# Reading an antibody interface with ribosomal protein eS24

The target is eS24, a protein of the small ribosomal subunit, from a Hadesarchaea archaeon. The binder is an antibody Fv, made of heavy and light variable domains.

Target sequence: MEIRVVERKENPLVGREEIRFEVLHPGEATPSRQAVRSQLASLLGAEEDLLVILRLRTHQGSSTTLGLAHLYRSPEILSKFAPKHLLQRGVKKEEGEKKEEKKEGGEKGGEG

Starting design: VH: EVQLVESGPSLVKPSQTLSLTCSVTGDSITSVSWNWIRKFPGNKLEFMGYISFRGHTKYKPSLKSRISITRDTSKNQYFLQLNSVTAEDTATYYCARRLRSNFYFSLAMEYWGQGTSVTVSS VL: DIQMTQTTSSLSASLGDGITISCRASQDIPNFLNWYQQKPDGTVKLLIYYANKLLSGVPSRFSGSGSGTDYSLTISNLEQEDIATYFCQQVQGYSRTFGGGTKLEIK

This is the structural model for those sequences.
């Protein structure tokens, strides 16, 4: 898969960057939320845990997924402003990665 | 002032598990991310992995099958386990804290411990 | 993995001189590069992050430059305390590899 950053907008009042991006995955299934988060963090030179994927939307029959992410300046700001259900506390599945997210409240559940 | 101190055995036998502790004072280990780095004989540095402020870990791929980084937030300590060691794991091991900066794109390591020397030998 | 090359392993210079230490990446690393100083006693200090950002408390005679695959650390007006080994490190992705180091001696 390939990620393209479409727009980056800093929100200085909150201390976060708001990122619109595209995931190009021709001939592949829609990538997982965790795979997208890891690759986007690498592209941005950012710490993965300060990056929150808010939305991933793939149109039916499309090889392109549209995404919205927030990148926070610090753990304190992340804790204060990020949607709590996306910050799910718990045991990580692999080396500490948590299981599937929830979708109630207008966003797909936590991250995985 | 932030201080990091590595502790553990200075000698480990081949095939055993190396276990090290980083004790942190002057900051909370939940405040930022915390790293393990090692320096081989010949002065080559290697990033080994980190544990994030949320307790999530990332490892250098070549080490992933034998490395584990954990923490104890009540003791303000984090740990390295390296399984199945060989003589090639002989190195000075450092713990280090990520730079606390408002600049999003910095993953630099600002504070380092003094290092602890580990020899893997029969 | 992104490989980092410091082709000069050792430099010798006089007090008051300026020197430049080079670091090359095997692929583009858009300024995701740090510089560290390791003193002979083993103490490690961060000097430069994000290719050209000087850490607070580091003397202004240190500076970083470069982009893409080619980066440099410049030390002007060398002082005795600058005797050390200097390492670059890329932080693009999770491999976070270091260069091989450049040892600076004052003659």
């Amino acid at each position: 898969m390939e990620i393209r950053v479409v727009e980056r907008k800093e929100n200085p009042l909150v201390g976060r960057e708001e990122i619109r991006f595209e995931v190009l995955h021709p001939g592949e299934a829609t990538p997982s939320r965790q795979a997208v988060r890891s690759q986007l963090a690498s592209l941005l030179g950012a710490e993965e845990d300060l990056l929150v994927i808010l939305r991933l939307r793939t149109h039916q029959g499309s090889s392109t997924t549209l995404g919205l992410a927030h990148l926070y300046r610090s753990p304190e700001i992340l804790s204060k402003f990020a949607p709590k259900h996306l910050l799910q506390r718990g045991v990580k599945k692999e080396e500490g990665e948590k299981k599937e997210e929830k979708k109630e409240g207008g966003e797909k559940g936590g991250e995985g | 002032e932030v201080q990091l101190v590595e502790s553990g055995p200075s000698l480990v036998k081949p095939s055993q598990t190396l276990s090290l502790t980083c004790s942190v004072t002057g900051d909370s280990i939940t405040s930022v991310s915390w790293n393990w780095i090692r320096k081989f004989p010949g002065n080559k540095l290697e990033f080994m992995g980190y544990i994030s402020f949320r307790g999530h870990t990332k490892y250098k791929p070549s080490l992933k099958s034998r490395i584990s980084i954990t923490r104890d937030t009540s003791k303000n300590q984090y740990f390295l386990q390296l399984n199945s060691v060989t003589a090639e794991d002989t190195a000075t091991y450092y713990c280090a804290r990520r730079l606390r900066s408002n600049f999003y794109f910095s993953l630099a390591m600002e504070y380092w411990g003094q290092g602890t020397s580990v020899t893997v030998s029969s | 993995d992104i490989q980092m090359t410091q082709t000069t392993s050792s430099l010798s210079a006089s007090l008051g001189d300026g020197i430049t230490i080079s670091c090359r990446a095997s692929q583009d690393i858009p300024n995701f590069l740090n510089w560290y100083q390791q003193k002979p006693d083993g103490t490690v200090k961060l000097l430069i992050y994000y290719a050209n950002k000087l850490l607070s408390g580091v003397p202004s005679r240190f500076s970083g430059s470069g982009s893409g695959t080619d980066y440099s650390l410049t030390i002007s007006n060398l002082e005795q305390e600058d005797i050390a080994t200097y390492f670059c490190q890329q932080v693009q992705g999770y491999s976070r590899t270091f260069g091989g180091g450049t040892k600076l001696e004052i003659k």

The site centers on the target's Ser42 to Leu50, where a short loop links helical segments and carries into an acidic run of Glu47, Glu48 and Asp49. Pro75 and Leu78 offer nonpolar surface alongside.

Numbering is sequential along each chain and follows no antibody scheme. Binder residues are labeled heavy or light, and all others belong to the target. Every structure and outcome here is a model's prediction, untested by experiment. Each variant is made from the current lead and compared with it.

## 1. Heavy Arg98→Phe and light Phe32→Leu

Heavy Arg98, in CDR-H3, forms a salt bridge with Glu47. Light Phe32, in CDR-L1, rests on Leu44 and Gly45. The prediction flags the pair as probably tighter than the starting design, making this the current lead.

Heavy Phe98 only grazes Glu47, while light Leu32 keeps both contacts. The binder shifts: heavy Tyr50 meets Glu47, heavy Phe103 meets Pro12, and heavy Tyr104 leaves Glu17. The new packing may outweigh the lost salt bridge, though neither mutation can be credited alone.

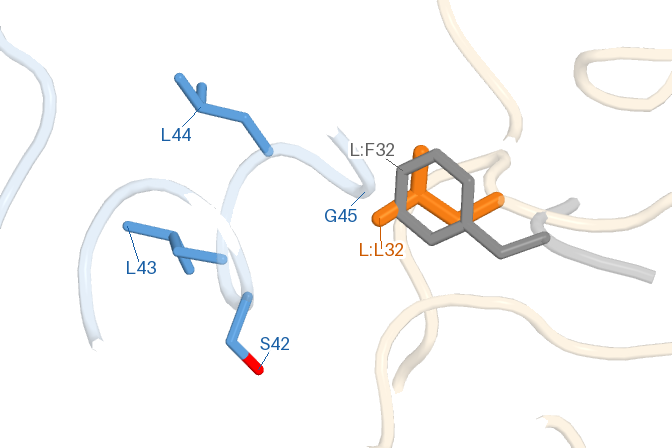
Light Phe32→Leu beside Leu44 and Gly45, with the old side chain gray, the new one orange and target residues blue. Each close-up shows one of several predicted models, with close polar atoms joined by dashes; only those that persist from model to model count as bonds in the text.

## 2. Heavy Ser33→Gly

Heavy Ser33, in CDR-H1, hydrogen-bonds to Glu47. The modeled interface after this mutation is plausibly less stable, and the lead stays.

Glycine hardly reaches Glu47, and the shifted binder loses heavy Phe103's contacts with Pro12 and Gly15. A hydroxyl is a good donor to a carboxylate, so this small one probably helps position the antibody.

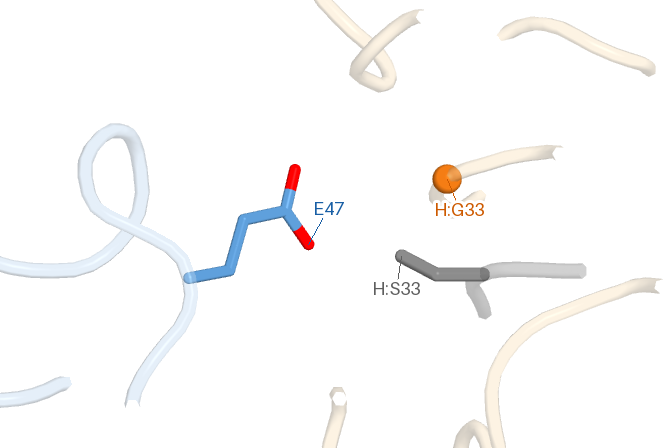
Heavy Ser33→Gly beside Glu47.

## 3. Heavy Ser52→Thr and heavy Ser106→Glu

Heavy Ser52, in CDR-H2, lies against Asp49 and hydrogen-bonds to it. Heavy Ser106, in CDR-H3, just brushes Gly45. Predicted binding worsens sharply, and both mutations are dropped.

No reliable binding geometry emerges, so there are no new contacts to read. Threonine's extra methyl might crowd Asp49, or glutamate might be repelled by the acidic site.

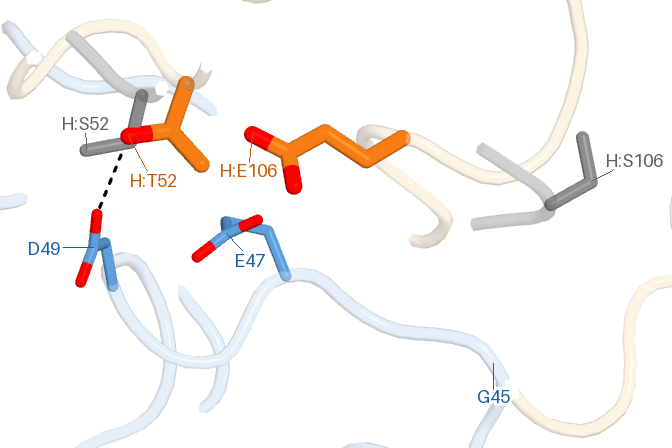
Heavy Ser52→Thr and heavy Ser106→Glu with Gly45, Glu47 and Asp49.

## 4. Heavy Leu107→His and light Leu32→Ile

Heavy Leu107, in CDR-H3, covers Gly45, Ala46 and Glu47, while light Leu32 touches Leu44 and Gly45. This variant is flagged as probably much looser than the current lead and is set aside.

Heavy His107 hydrogen-bonds to the Ala46 backbone but packs against that residue alone. Light Ile32 retains only Gly45. One new hydrogen bond apparently cannot repay the reduced nonpolar coverage of this loop.

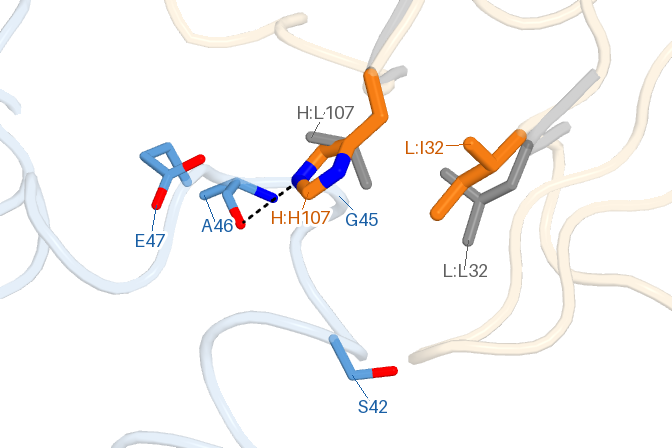
Heavy Leu107→His and light Leu32→Ile near Gly45, Ala46 and Glu47, with the old binder superimposed on the new pose.

## 5. Heavy Arg54→Gly

Heavy Arg54, in CDR-H2, lies against Asp49. The computed interface is plausibly less stable after the mutation, so arginine stays.

Glycine makes no lasting contact, and the binder moves. The long side chain probably supplies useful packing, and its positive charge may suit the acidic surroundings.

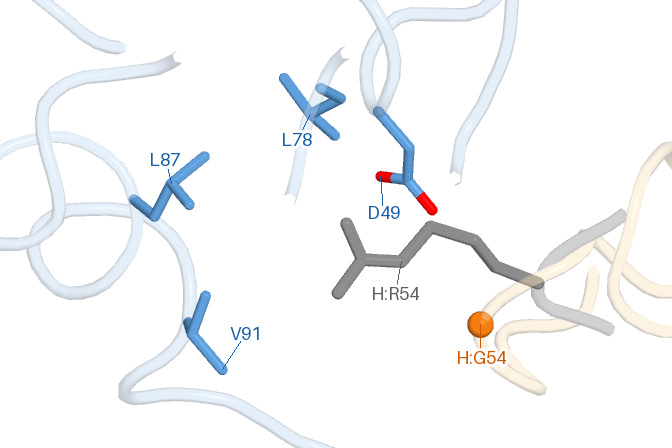
Heavy Arg54→Gly with Asp49, Leu78, Leu87 and Val91.

## 6. Light Tyr94→Arg

Light Tyr94, in CDR-L3, leans on Ser42. Predicted binding holds, and the lead keeps its tyrosine.

Arginine finds no consistent partner, and the binder shifts. Since losing the ring has no clear cost, its contact seems to contribute little.

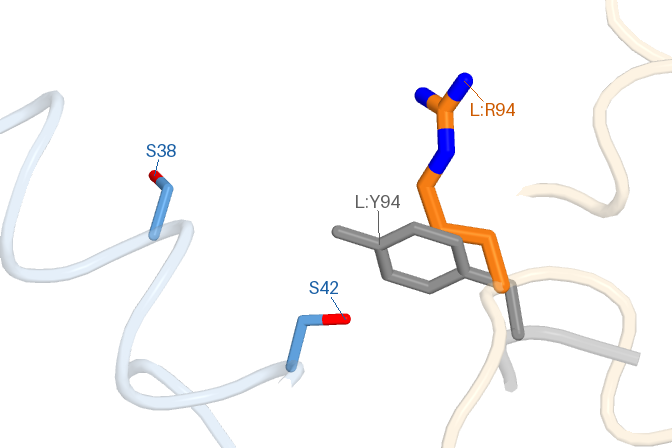
Light Tyr94→Arg near Ser38 and Ser42.

## 7. Heavy Ser33→Arg

This mutation replaces the hydroxyl that heavy Ser33 offers Glu47 with a long, positive side chain. It is flagged as probably far looser than the current lead and is not kept.

The model cannot place the binder with confidence. Arginine could in principle pair with glutamate, but there may be no room here. Together with the glycine variant, this suggests a need for a small hydrogen-bond donor.

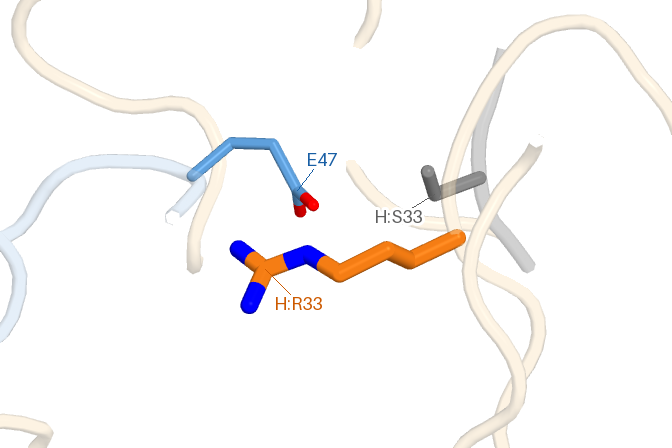
Heavy Ser33→Arg beside Glu47.

## 8. Heavy Phe53→Val and light Gln92→Trp

Heavy Phe53, in CDR-H2, contacts Glu47, Asp49, Leu50, Pro75 and Leu78. Light Gln92, in CDR-L3, hydrogen-bonds to Ser42 through its own backbone. The predicted interface is plausibly much less stable, and the lead is unchanged.

No dependable pose results. Valine is probably too short to fill the ring's largely nonpolar niche, although the bulky tryptophan could also be responsible.

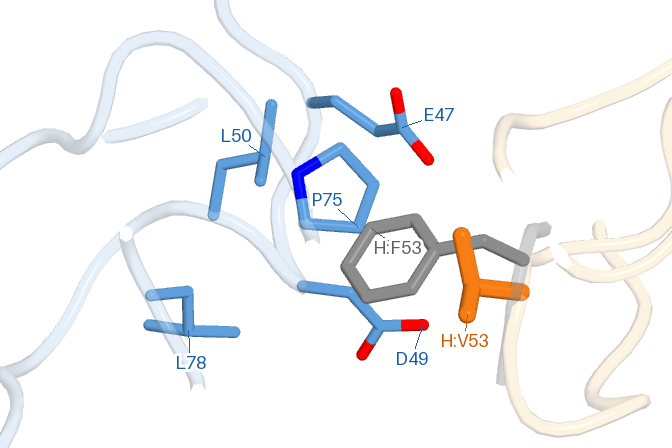
Heavy Phe53→Val, overlaid on the earlier design's pose, with Glu47, Asp49, Leu50, Pro75 and Leu78.

## 9. Heavy Tyr50→Phe and light Gln92→Ser

Heavy Tyr50, in CDR-H2, sits against Glu47, and the backbone of light Gln92 bonds to Ser42. Modeled binding worsens, so neither mutation is carried forward.

The binder shifts and heavy Phe50 has no stable contact, while light Ser92 preserves the backbone bond. Tyrosine's polar tip may suit the edge of Glu47 better than a bare ring, but the glutamine side chain could matter too.

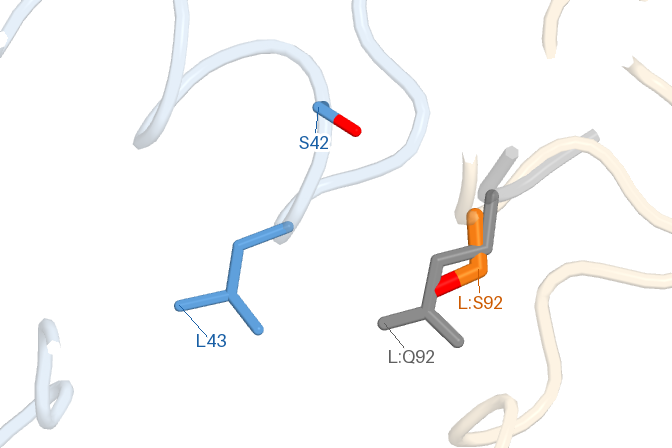
Light Gln92→Ser beside Ser42 and Leu43.

## 10. Heavy Asn102→Gly and heavy Phe105→Ser

Both positions lie in CDR-H3. Heavy Asn102 skims Arg73, and heavy Phe105 packs against Ala46, Leu71 and Arg73. The pair is flagged as probably tighter than the current lead and takes its place.

The backbone of heavy Gly102 now hydrogen-bonds to Arg73, and heavy Ser105 bonds to Arg8 and the Leu44 backbone. As the binder shifts, heavy Tyr104 gains packing on Glu10 and Glu17 and a hydrogen bond to Glu10, while heavy Phe103 leaves Pro12 and Gly15. The smaller residues may jointly let the loop settle against the target's polar strands.

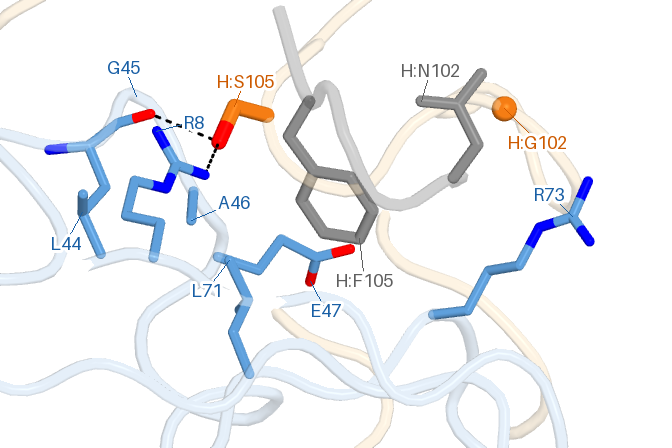
Heavy Asn102→Gly and heavy Phe105→Ser with Arg8, Leu44, Ala46, Leu71 and Arg73.

## 11. Heavy Thr57→Ile and light Gly93→Pro

Heavy Thr57, in CDR-H2, has no regular target contact. Light Gly93, in CDR-L3, shares a backbone-to-backbone hydrogen bond with Ser42. The modeled interface is plausibly as stable as before, and the lead remains.

Heavy Ile57 also stays clear, while light Pro93, lacking an amide hydrogen, packs on Ser42 instead. In the shifted pose, heavy Gly102 bonds to the Arg73 backbone and heavy Phe103 reaches Gly15 and Arg16. Heavy Lys58 loses its packing on Glu48, and heavy Tyr104 leaves Glu10. These exchanges seem to cancel.

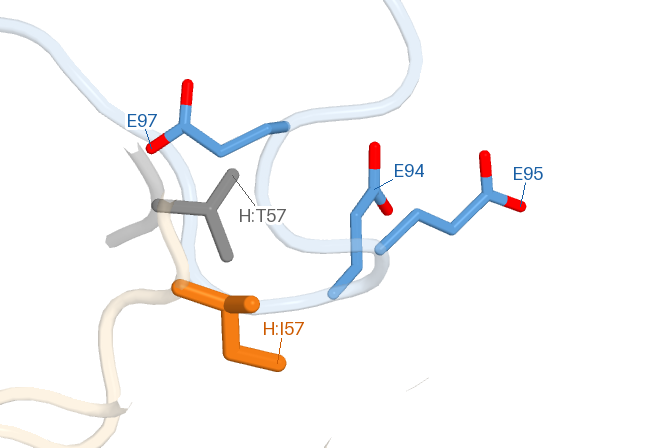
Heavy Thr57→Ile with the target's Glu94, Glu95 and Glu97.

## 12. Heavy Gly55→Phe

Heavy Gly55, in CDR-H2, makes no persistent contact with the target. Computed binding worsens, and glycine is retained.

Phenylalanine finds no partner either. Heavy Tyr104 loses its hydrogen bond to Glu10, but so did the previous variant without a net penalty, so the contacts leave the result unexplained. The loop may need glycine's backbone freedom.

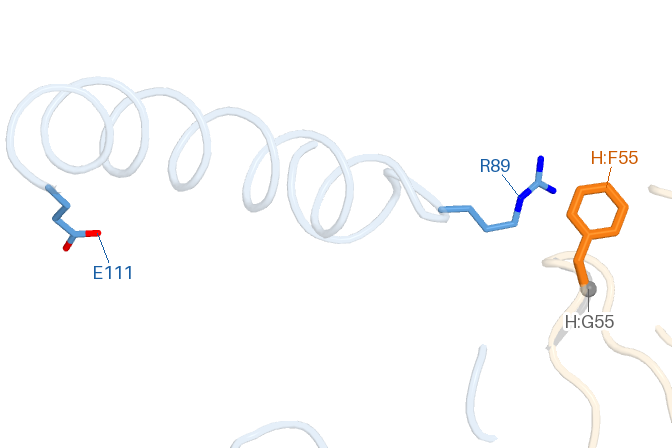
Heavy Gly55→Phe with Arg89 and Glu111.

## 13. Heavy Phe53→Ile and heavy Tyr104→Thr

Heavy Phe53 nestles among Asp49, Leu50, Pro75 and Leu78. Heavy Tyr104, in CDR-H3, spans Glu10, Gly15 to Glu17 and Leu71 to Arg73, hydrogen-bonding to Glu10 and the Arg16 backbone. The variant is flagged as probably much looser than the current lead and is discarded.

The model gives no trustworthy complex. Shorter, branched side chains probably cannot cover what these rings do, though the cost cannot be divided between them.

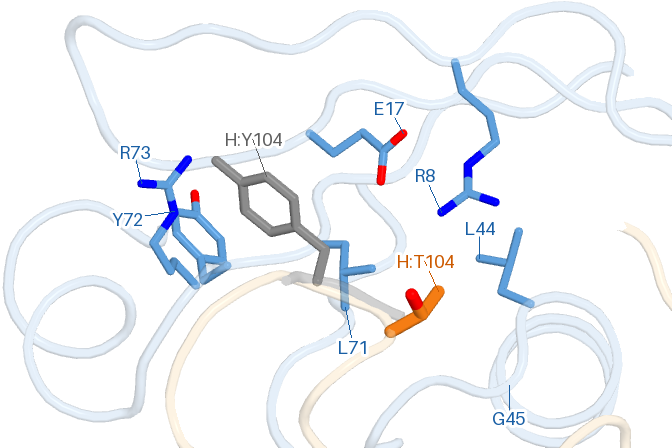
Heavy Tyr104→Thr with Arg8, Glu17, Leu71, Tyr72 and Arg73.

## 14. Heavy Ser106→Gly and light Leu32→Gly

Heavy Ser106 lightly touches Gly45, and light Leu32 covers Leu44 and Gly45. The predicted interface is plausibly less stable, so the lead stands.

Heavy Gly106 gains a backbone-to-backbone hydrogen bond with Gly45, but light Gly32 loses touch with the target. The binder shifts, trading the same contacts elsewhere as in variant 11. Uncovering Leu44 is a likely cost, echoing the variant with light Ile32, though both carry a second mutation.

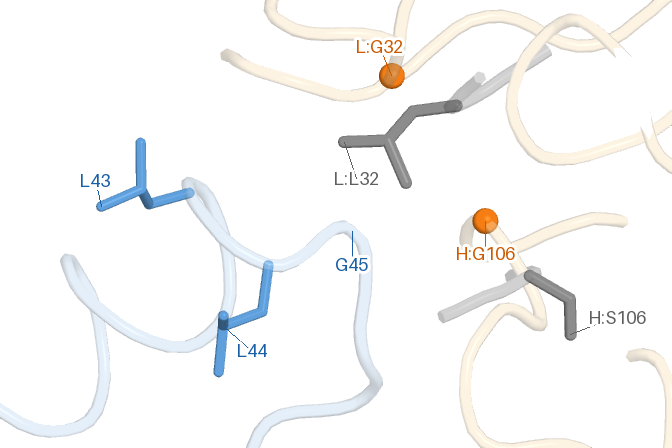
Heavy Ser106→Gly and light Leu32→Gly beside Leu43, Leu44 and Gly45.

## 15. Heavy Arg100→Tyr

Heavy Arg100, in CDR-H3, forms a salt bridge with Glu76. Predicted binding improves, and this variant becomes the current lead.

Tyrosine hydrogen-bonds to Glu47 and packs against Glu47, Ser74 and Pro75. A ring that both covers surface and satisfies a carboxylate probably offers more than a flexible charge pair competing with water.

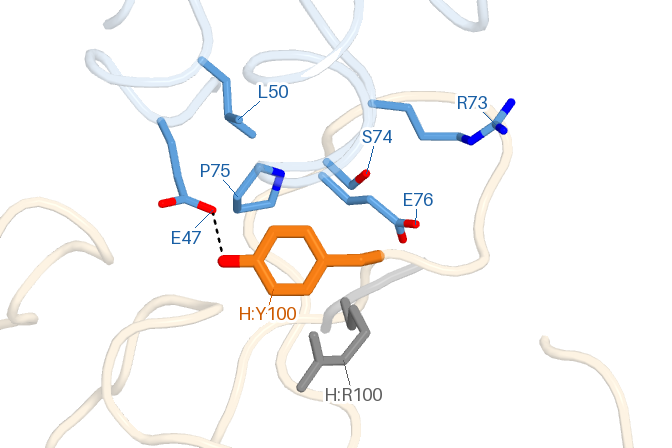
Heavy Arg100→Tyr with Glu47, Ser74, Pro75 and Glu76.

## What the target wants from a binder

The best design overall carries heavy Arg98→Phe, Arg100→Tyr, Asn102→Gly and Phe105→Ser, plus light Phe32→Leu. It is predicted to bind far better than the starting design, with a confidently modeled interface.

Final design: VH: EVQLVESGPSLVKPSQTLSLTCSVTGDSITSVSWNWIRKFPGNKLEFMGYISFRGHTKYKPSLKSRISITRDTSKNQYFLQLNSVTAEDTATYYCARFLYSGFYSSLAMEYWGQGTSVTVSS VL: DIQMTQTTSSLSASLGDGITISCRASQDIPNLLNWYQQKPDGTVKLLIYYANKLLSGVPSRFSGSGSGTDYSLTISNLEQEDIATYFCQQVQGYSRTFGGGTKLEIK

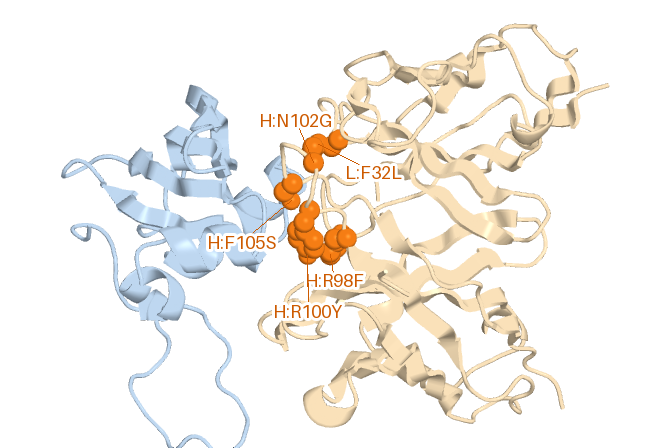
The final complex, with the target pale blue, the binder pale orange and side chains that differ from the start as orange spheres.

The predictions favor well-placed hydroxyls around the acidic stretch: heavy Ser33 and Tyr100 for Glu47, and heavy Ser52 for Asp49. Heavy Arg54 adds packing on Asp49. Heavy His56 bonds to Asp49 and heavy Lys58 pairs with Glu48, though neither was varied.

They also favor broad nonpolar coverage, with heavy Phe53 against Leu50, Pro75 and Leu78, heavy Tyr104 against Glu10 and Glu17, heavy Leu107 over Gly45 to Glu47, and light Leu32 on Leu44. Small residues at heavy 102 and 105 are favored together, although their hydrogen bonds do not persist in the final model. Much of this evidence comes from paired mutations, while light 94 and, jointly, light 93 and heavy 57 tolerate the changes tried.

The predictions argue against bulk at heavy 33 or 55, glycine at heavy 33 or 54, and shrinking the rings at heavy 53 and 104. They also discourage adding positive charge simply because the site is acidic: the final design gives up both CDR-H3 salt bridges and places aromatic rings against Glu47.